# Shaping a minibinder against a DUF2384 protein, change by change

The starting design is a helical minibinder of 91 residues that rests against its target with helices 1, 2 and 4. The target is a DUF2384 domain-containing protein from Actinomycetes, and the sequence here may be just one domain of it. Every structure and outcome below is computed, and nothing comes from a binding measurement.

Target sequence: MTNRTALESEQRPGLRAYEDSVRSTLPEVVTKLREILGVRLVAYIGNVKSTQPVATWASGQRSPGEVDADRLRLAFQIAGLLRERYSATTVQSWFKGMNPALGDIAPARVLRESDPVEVGTDLLAAAKSFAFVG

Starting design: SEEEWEKFAVEGMNPELVAEGLFIIYIRVALSKKWKEAKSDEERKKILARYVLRVAKILKKFGKLTPENKKAIRAFVKKHGLPSKDIEEVL

Predicted starting complex, target first:
């Protein structure tokens, strides 16, 4: 029935989340991300002090800076990966809790305070390990 | 700042979210190098207990150690047989 190639394709979890993150416009990313994480966590990752800018990003009326857009897109890929197995509540808790693989710093904080290019590999590895532990 | 993050992170905490957060910390700690290198279950319990202690301290700092949240922490401590002396001192 299944051959090795088909089985390997079915066992590439996170591929849809990656594809969605590359293909979606930033307004689409922000719209979907706030449905998963809630608007306050999106605002935090997007480096703004209030939630109103998030609404303007979701509508396309305004754009975050390039680095903050990269943070939001990376967060969207991670959230989508985790949502393949976990509820939105669990995904939010994953972003907020200290993580030993990240020096005991919460993933949302790593996103907010670091260059997404420099931390992306570590964040994705942490998310994959959590998503596929069981 | 660290304090601003901690305040944000514990906003709206209820016993279900405390339990969920501790469970997620447990999974992450169980995946860590320290855990894999531990030489006994007692050492693993000590490692996990230190994270639980940090959670309890942050909740206390921001007035979130309600009786219900303390109960969630105590249930986790009991379930995993964690050394509880330092944790109870905070609670």
């Amino acid at each position: 029935m299944t051959n090795r190639t088909a089985l390997e394709s079915e066992q590439r979890p996170g591929l849809r989340a990656y594809e969605d993150s590359v293909r979606s416009t930033l307004p689409e990313v922000v719209t979907k991300l706030r449905e998963i994480l809630g608007v306050r966590l999106v605002a935090y990752i997007g480096n703004v002090k209030s939630t109103q800018p998030v609404a303007t990003w979701a509508s396309g009326q305004r754009s975050p800076g390039e680095v903050d857009a990269d943070r939001l897109r990376l967060a969207f890929q991670i959230a989508g990966l985790l949502r393949e197995r976990y509820s939105a509540t669990t995904v939010q808790s994953w972003f907020k809790g200290m993580n030993p693989a990240l020096g005991d710093i919460a993933p949302a904080r790593v996103l907010r305070e670091s260059d997404p290019v420099e931390v992306g590999t570590d964040l994705l590895a942490a998310a994959k390990s959590f998503a596929f532990v069981g | 700042s660290e304090e601003e993050w901690e305040k944000f992170a514990v906003e709206g905490m209820n016993p279900e979210l405390v339990a969920e957060g501790l469970f997620i910390i447990y999974i992450r700690v169980a995946l860590s190098k320290k855990w894999k290198e531990a030489k006994s279950d007692e050492e693993r319990k000590k490692i996990l207990a230190r994270y639980v202690l940090r959670v309890a301290k942050i909740l206390k700092k921001f007035g979130k150690l309600t009786p219900e949240n303390k109960k969630a922490i105590r249930a986790f401590v009991k379930k995993h047989g964690l050394p509880s002396k330092d944790i109870e001192e905070v609670l």

On binder helix 1, Trp5 lies among the target's Tyr44, Lys96, Ala106, Ala108 and Arg109, while Phe8 meets target Arg40, Leu41 and Lys96. Binder Glu2 and Glu11 form salt bridges with target Arg109 and Arg40, respectively. Helix 2 runs across the target surface around Thr90, Trp94 and Phe130, and helix 4 brings binder Tyr51 and Arg54 to target Met98 and Asp104.

Each candidate is built on, and compared with, the best design so far, called the reference. All changes are to the binder.

1. Q: What does Leu31Ile/Val55Asn do, on helices 2 and 4? A: The pair is predicted to be harmless, with no real gain, so the starting design remains the reference. Isoleucine, an isomer of leucine, keeps the contacts with target Ser129 and Val133. Position 55 only grazes target Met98 as either valine or asparagine, which may be why a polar group is tolerated.

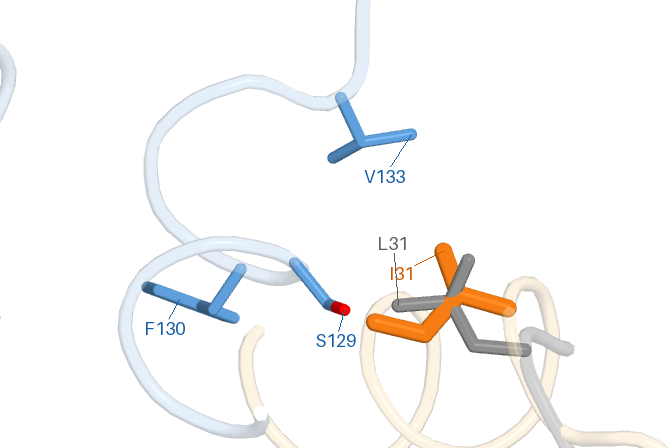
Leu31Ile, with the old side chain in gray, the new one in orange, and target Ser129, Phe130 and Val133 in blue. In every panel, a dashed line is a polar contact in that particular model; the text follows the consensus of the predictions, so the two can differ.

2. Q: How does Glu20Thr/Tyr51His fare? A: The modelled interface deteriorates, and neither change is kept. In the reference, Glu20 on helix 2 hydrogen-bonds to target Thr90, while Tyr51 lies against target Met98 and Pro100 and hydrogen-bonds to Asp104. Both replacements are shorter and might fall short of those partners, but the candidate cannot be placed reliably on the target.

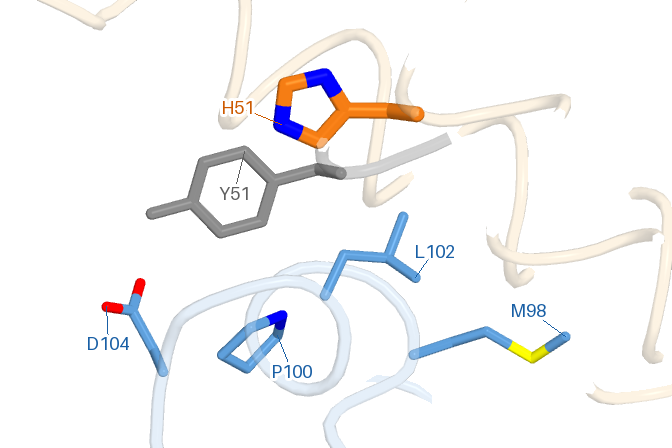
Tyr51His beside target Met98, Pro100, Leu102 and Asp104.

3. Q: What about Tyr51Met alone? A: It is inferior by the score, so tyrosine stays. Methionine is hydrophobic, but has neither a flat ring to lay against target Pro100 nor a hydroxyl for Asp104. One or both features probably matter, although there is no dependable model of the new contacts.

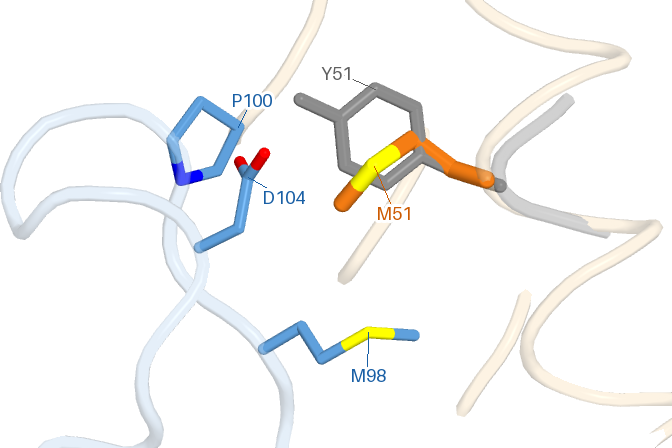
Tyr51Met with target Met98, Pro100 and Asp104.

4. Q: What follows from Phe8Trp/Val55Leu? A: This combination is predicted to be harmful and is dropped. Both side chains grow, one against target Arg40, Leu41 and Lys96 and the other at the edge of target Met98. Crowding is plausible, but the binder's placement is uncertain, and this pair alone cannot assign blame.

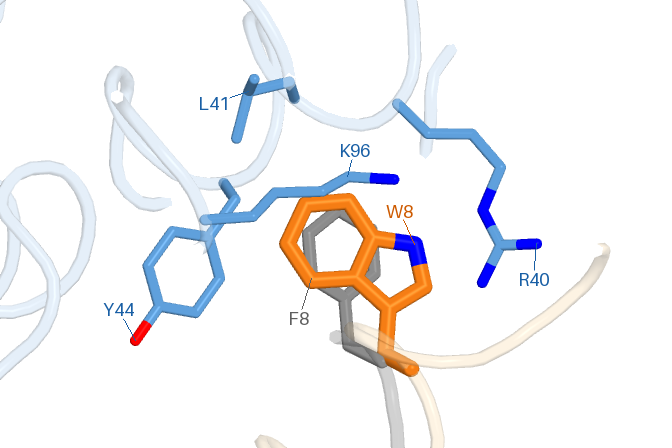
Phe8Trp among target Arg40, Leu41, Tyr44 and Lys96.

5. Q: How does helix 4 respond to Tyr51Leu/Arg54His? A: The modelled interface deteriorates, leaving the reference as it was. Both original residues engage target Asp104, Tyr51 through a hydrogen bond and Arg54 through a salt bridge. Leucine's side chain cannot hydrogen-bond, and histidine is shorter than arginine and mostly neutral. The aspartate may therefore lose both partners, though no trustworthy arrangement emerges to show it.

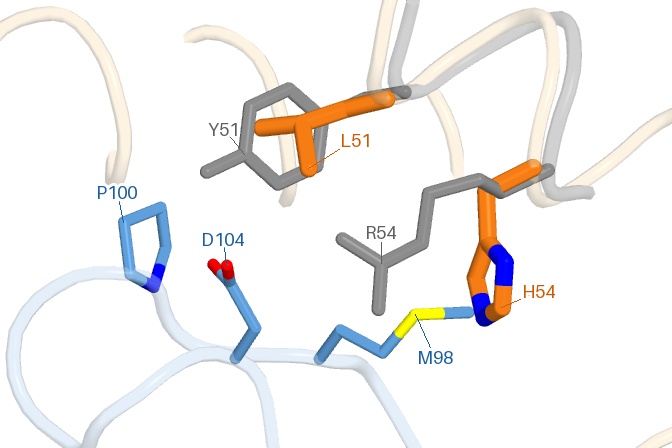
Tyr51Leu/Arg54His facing target Met98, Pro100 and Asp104.

6. Q: What does Phe8Trp do by itself? A: It is far inferior by the score, and Phe8 stays. The complex cannot be modelled with confidence, but a reasonable inference is that the double ring fits poorly beside target Arg40, Leu41 and Lys96. The setback is larger than in candidate 4, so Val55Leu may have softened it there, for reasons the contacts do not reveal.

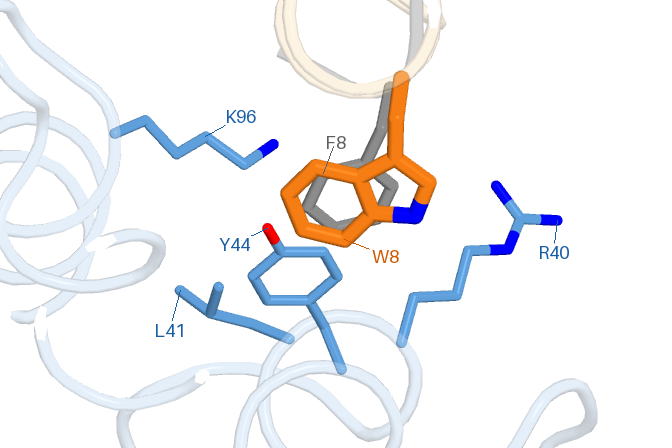
The single change Phe8Trp, with target Arg40, Leu41, Tyr44 and Lys96.

7. Q: What happens with Ile24Trp on helix 2? A: The modelled interface improves, and this candidate becomes the reference. Tryptophan keeps isoleucine's contacts with target Thr90, Ser93 and Phe130, and trades Trp94 for Tyr86. Elsewhere, binder Glu4 gains a salt bridge to target Arg112, while also nearing the like-charged Glu113, and binder Ser1 gains a backbone hydrogen bond to that glutamate. Binder Glu20 loses its bond to target Thr90, and binder Arg28 leaves target Trp94. The benefit may thus come from a shift in how the binder sits as well as from the broader ring.

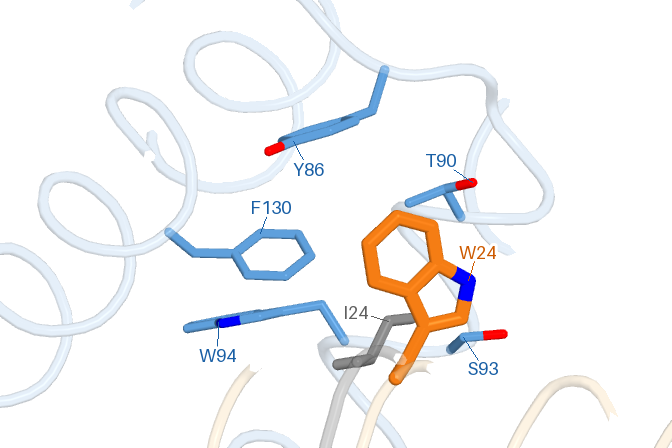
Ile24Trp amid target Tyr86, Thr90, Ser93, Trp94 and Phe130.

8. Q: Where does Arg28Lys/Leu31Phe lead, further along helix 2? A: It is predicted to be harmful and is set aside. Lysine does much of what arginine did, touching target Asn99 and Phe130 and bonding to the backbone of Met98, and now of Gly97 too. Phe31, however, gives up leucine's contact with target Val133 and finds no lasting replacement. That loss is a possible cause, but the two changes are not separated.

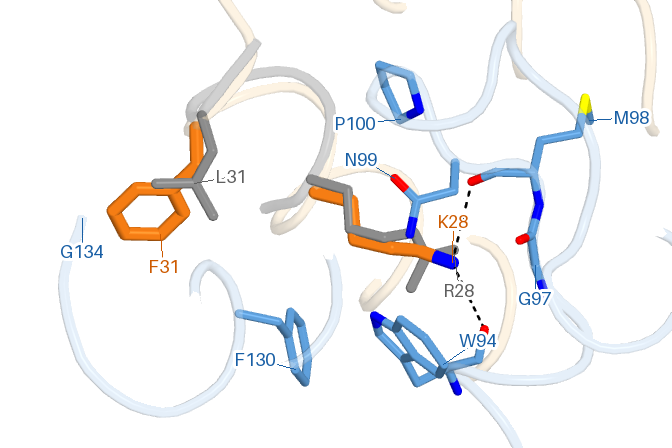
Arg28Lys/Leu31Phe near target Trp94, Gly97 to Pro100, Phe130 and Gly134.

9. Q: How does Ile27Lys/Arg28Asn compare? A: It is superior by the score, and both changes carry forward. Lys27 only brushes target Phe130, as isoleucine did. Asn28 keeps target Phe130 but lacks arginine's contacts with Gly97 and Asn99 and its bond to the Met98 backbone. The positive charge has moved one place along helix 2, yet the contacts do not explain the gain.

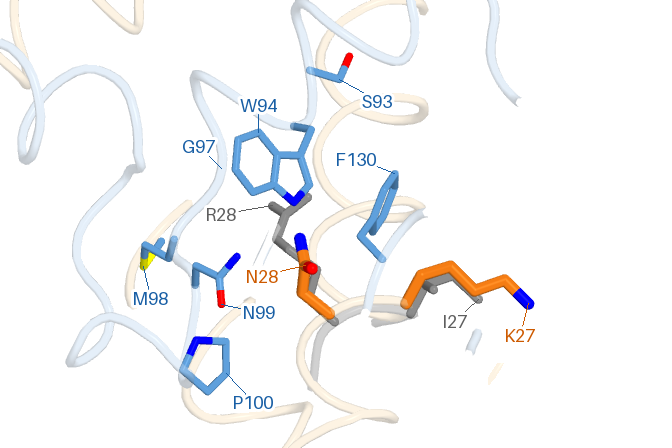
Ile27Lys/Arg28Asn with target Ser93, Trp94, Gly97 to Pro100 and Phe130.

10. Q: What is the effect of Ser32Tyr/Arg54Leu? A: The modelled interface deteriorates sharply, so the reference stands. Ser32, in the loop after helix 2, sits against target Pro100, and Arg54 leans on target Met98. Tyrosine may be too bulky for the first site, while leucine removes a positive charge from the second. With no reliable placement of the candidate, both ideas remain conjecture.

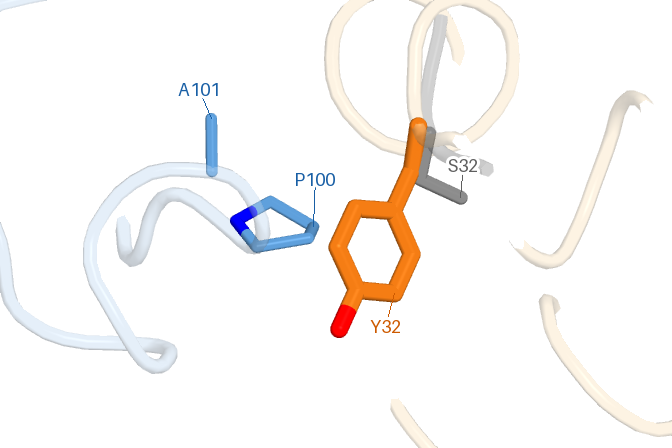
Ser32Tyr next to target Pro100 and Ala101.

11. Q: And Trp24Tyr/Arg54Ile? A: This candidate is inferior by the score and goes no further. Tyr24 keeps target Thr90, Ser93 and Phe130 and adds a hydrogen bond to Thr90, but loses Tyr86. Ile54 still touches target Met98. Binder Lys27 gains a bond to target Tyr86 and contact with Phe130 and Gly134, while binder Ser1 loses its bond to target Glu113. These mixed effects point to no single cause, and show that new hydrogen bonds need not add up to a better design.

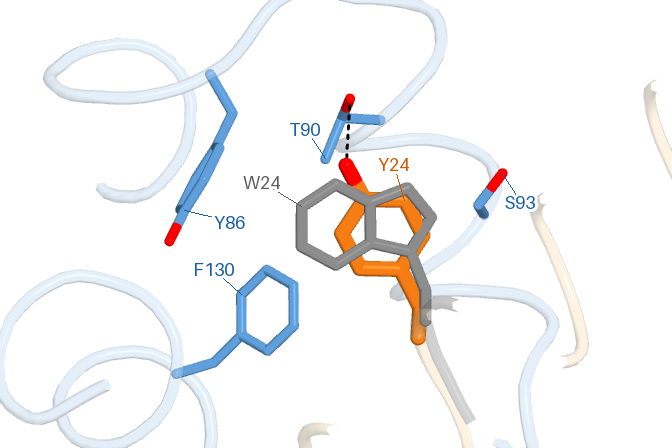
Trp24Tyr beside target Tyr86, Thr90, Ser93 and Phe130.

12. Q: What does Ser1Ala do at the binder's N-terminus? A: It is predicted to be harmful, and serine is retained. The backbone hydrogen bond to target Glu113 disappears, and alanine merely skims target Arg109 and Glu113. Since alanine has the same backbone groups, the effect is probably indirect, perhaps through how the chain end lies.

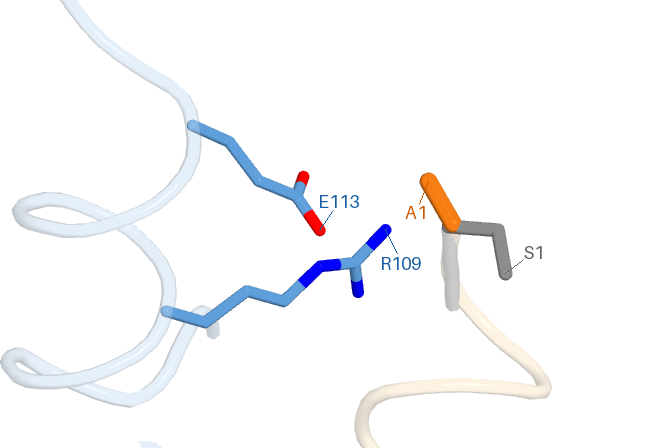
Ser1Ala with target Arg109 and Glu113.

13. Q: How does Phe8Leu turn out on helix 1? A: The modelled interface deteriorates, and the change is discarded. In this reference Phe8 touches target Arg40, Leu41 and Tyr44, whereas leucine misses Leu41. Binder Trp5 picks up that contact and binder Glu20 regains its bond to target Thr90, but binder Ser1 loses its bond and binder Glu11 no longer nestles against target Arg40. Taken with Phe8Trp, this suggests a site matched to phenylalanine's size and shape.

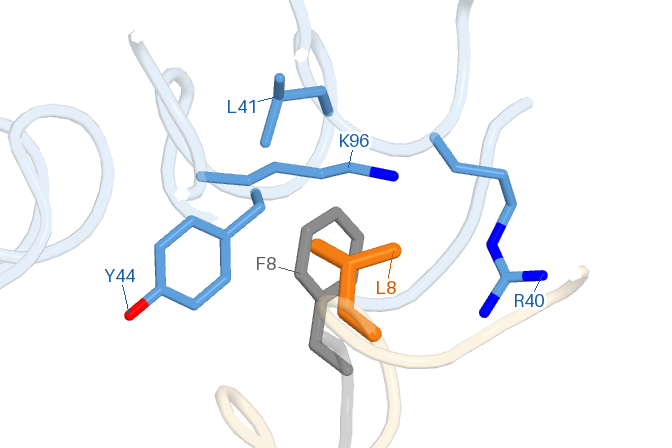
Phe8Leu among target Arg40, Leu41, Tyr44 and Lys96.

14. Q: What comes of Glu2Arg/Phe8Leu? A: By the score it is inferior to the reference, which stays. Arg2 still touches target Arg109, but now sets one positive charge beside another, and Leu8 retains only target Tyr44. Binder Trp5, Glu20 and Ser1 shift as in candidate 13. Repulsion may contribute, but Phe8Leu is unfavorable even alone, so arginine's share is unclear.

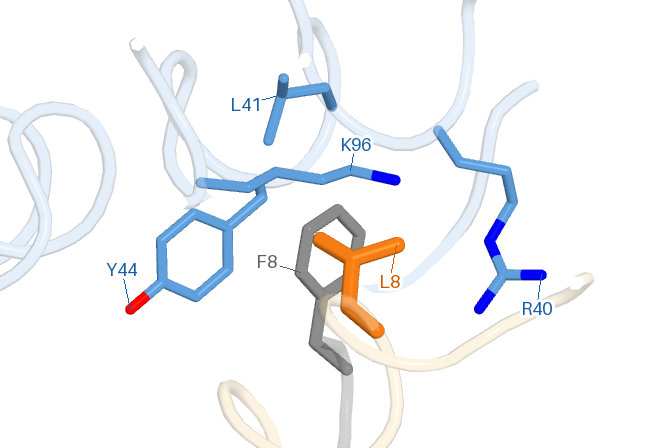
The Phe8Leu change in this pair, with target Arg40, Leu41, Tyr44 and Lys96.

15. Q: What does Phe23Arg/Trp24Val do on helix 2? A: The modelled interface improves greatly, making this the new reference. Val24 gives up target Tyr86 and Thr90, keeps Ser93 and Phe130, and gains Trp94. Its binder neighbors take over the vacated partners, with Glu20 hydrogen-bonding to Thr90 and Lys27 to Tyr86. A compact side chain may leave room for both bonds at once. Smaller is not simply better, though, since tryptophan outranked isoleucine earlier. Position 23 has no persistent target contact before or after, but could act indirectly, so the credit belongs to the pair.

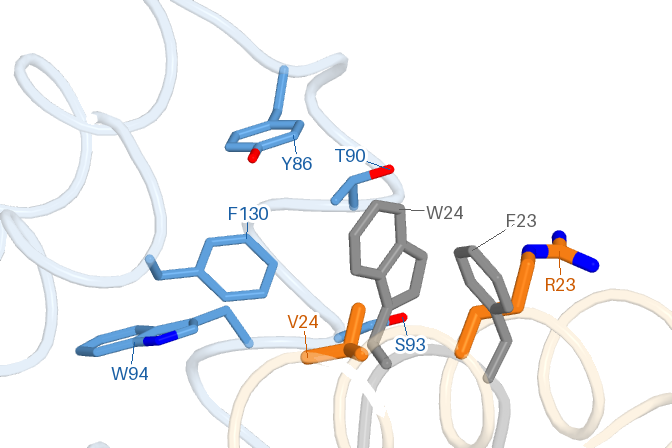
Phe23Arg/Trp24Val with target Tyr86, Thr90, Ser93, Trp94 and Phe130.

16. Q: How does Ser1Ala/Ile25Ala fare? A: It is predicted to be harmless but no better, and is not adopted. Ser1 already lacks its bond to target Glu113 in this reference, so alanine may have less to lose than in candidate 12. On helix 2, Ala25 sheds isoleucine's faint contact with target Gly97 and Met98. Binder Asn28 and Val29 also part from target Asn99 and Pro100, respectively, at no evident net cost.

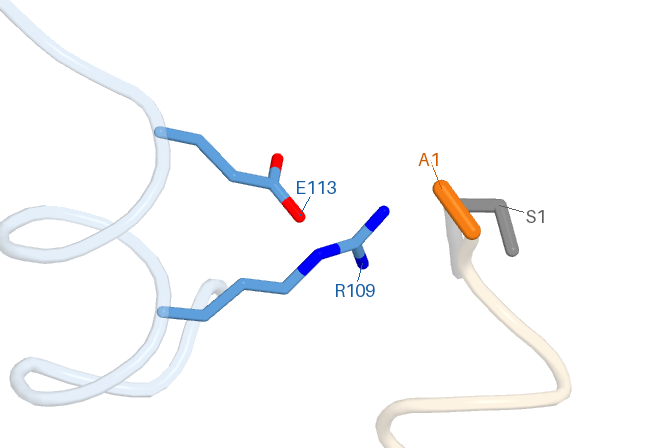
The Ser1Ala change in this pair, beside target Arg109 and Glu113.

17. Q: What happens with Lys27Thr/Asn28Phe? A: The modelled interface holds about level, and the reference is unchanged. Thr27 still touches target Phe130 but loses lysine's hydrogen bonds to target Tyr86 and the backbone of Phe130 and Gly134. Phe28 adds target Trp94, Gly97 and Met98 to asparagine's contacts, while binder Val24 loses Trp94 and binder Val29 loses target Pro100. Broader aromatic packing plausibly offsets the missing polar bonds.

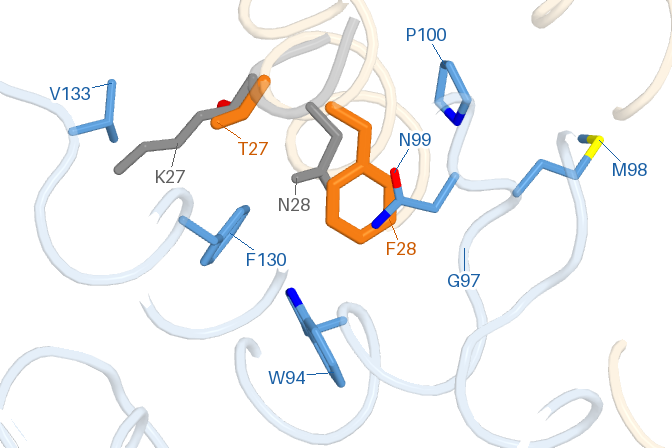
Lys27Thr/Asn28Phe near target Trp94, Gly97 to Pro100, Phe130 and Val133.

The best design overall is candidate 15, which differs from the start by Phe23Arg/Ile24Val/Ile27Lys/Arg28Asn. It is far superior to the start by the score, and its interface is predicted with confidence.

Final design: SEEEWEKFAVEGMNPELVAEGLRVIYKNVALSKKWKEAKSDEERKKILARYVLRVAKILKKFGKLTPENKKAIRAFVKKHGLPSKDIEEVL

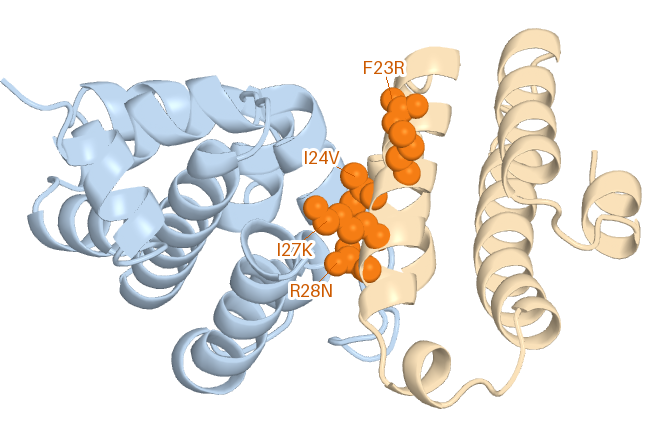
The whole final complex, with the target in pale blue, the binder in pale orange, and side chains that differ from the start as orange spheres.

So what does this target want from a binder? On helix 1, the predictions favor phenylalanine at position 8, against target Arg40, Leu41 and Tyr44. Binder Trp5 makes broad contact beside it, though it is never varied here. Acidic binder residues suit this arginine-rich region, with Glu2 at target Arg109, Glu4 at Arg112 and Glu11 at Arg40.

On helix 2, they favor a compact Val24 against target Ser93, Trp94 and Phe130, in combination with binder Arg23. Long polar side chains flank it, with Glu20 reaching target Thr90 and Lys27 reaching target Tyr86. Binder positions 27 and 28 do about equally well as lysine with asparagine or threonine with phenylalanine. On helix 4, the preference is for Tyr51, whose ring and hydroxyl suit target Met98, Pro100 and Asp104.

The predictions argue against tryptophan or leucine at binder position 8, and against giving up Tyr51. They also suggest keeping Glu2 acidic, Leu31 aliphatic, Ser32 small and Arg54 in place, although those cautions rest only on paired changes.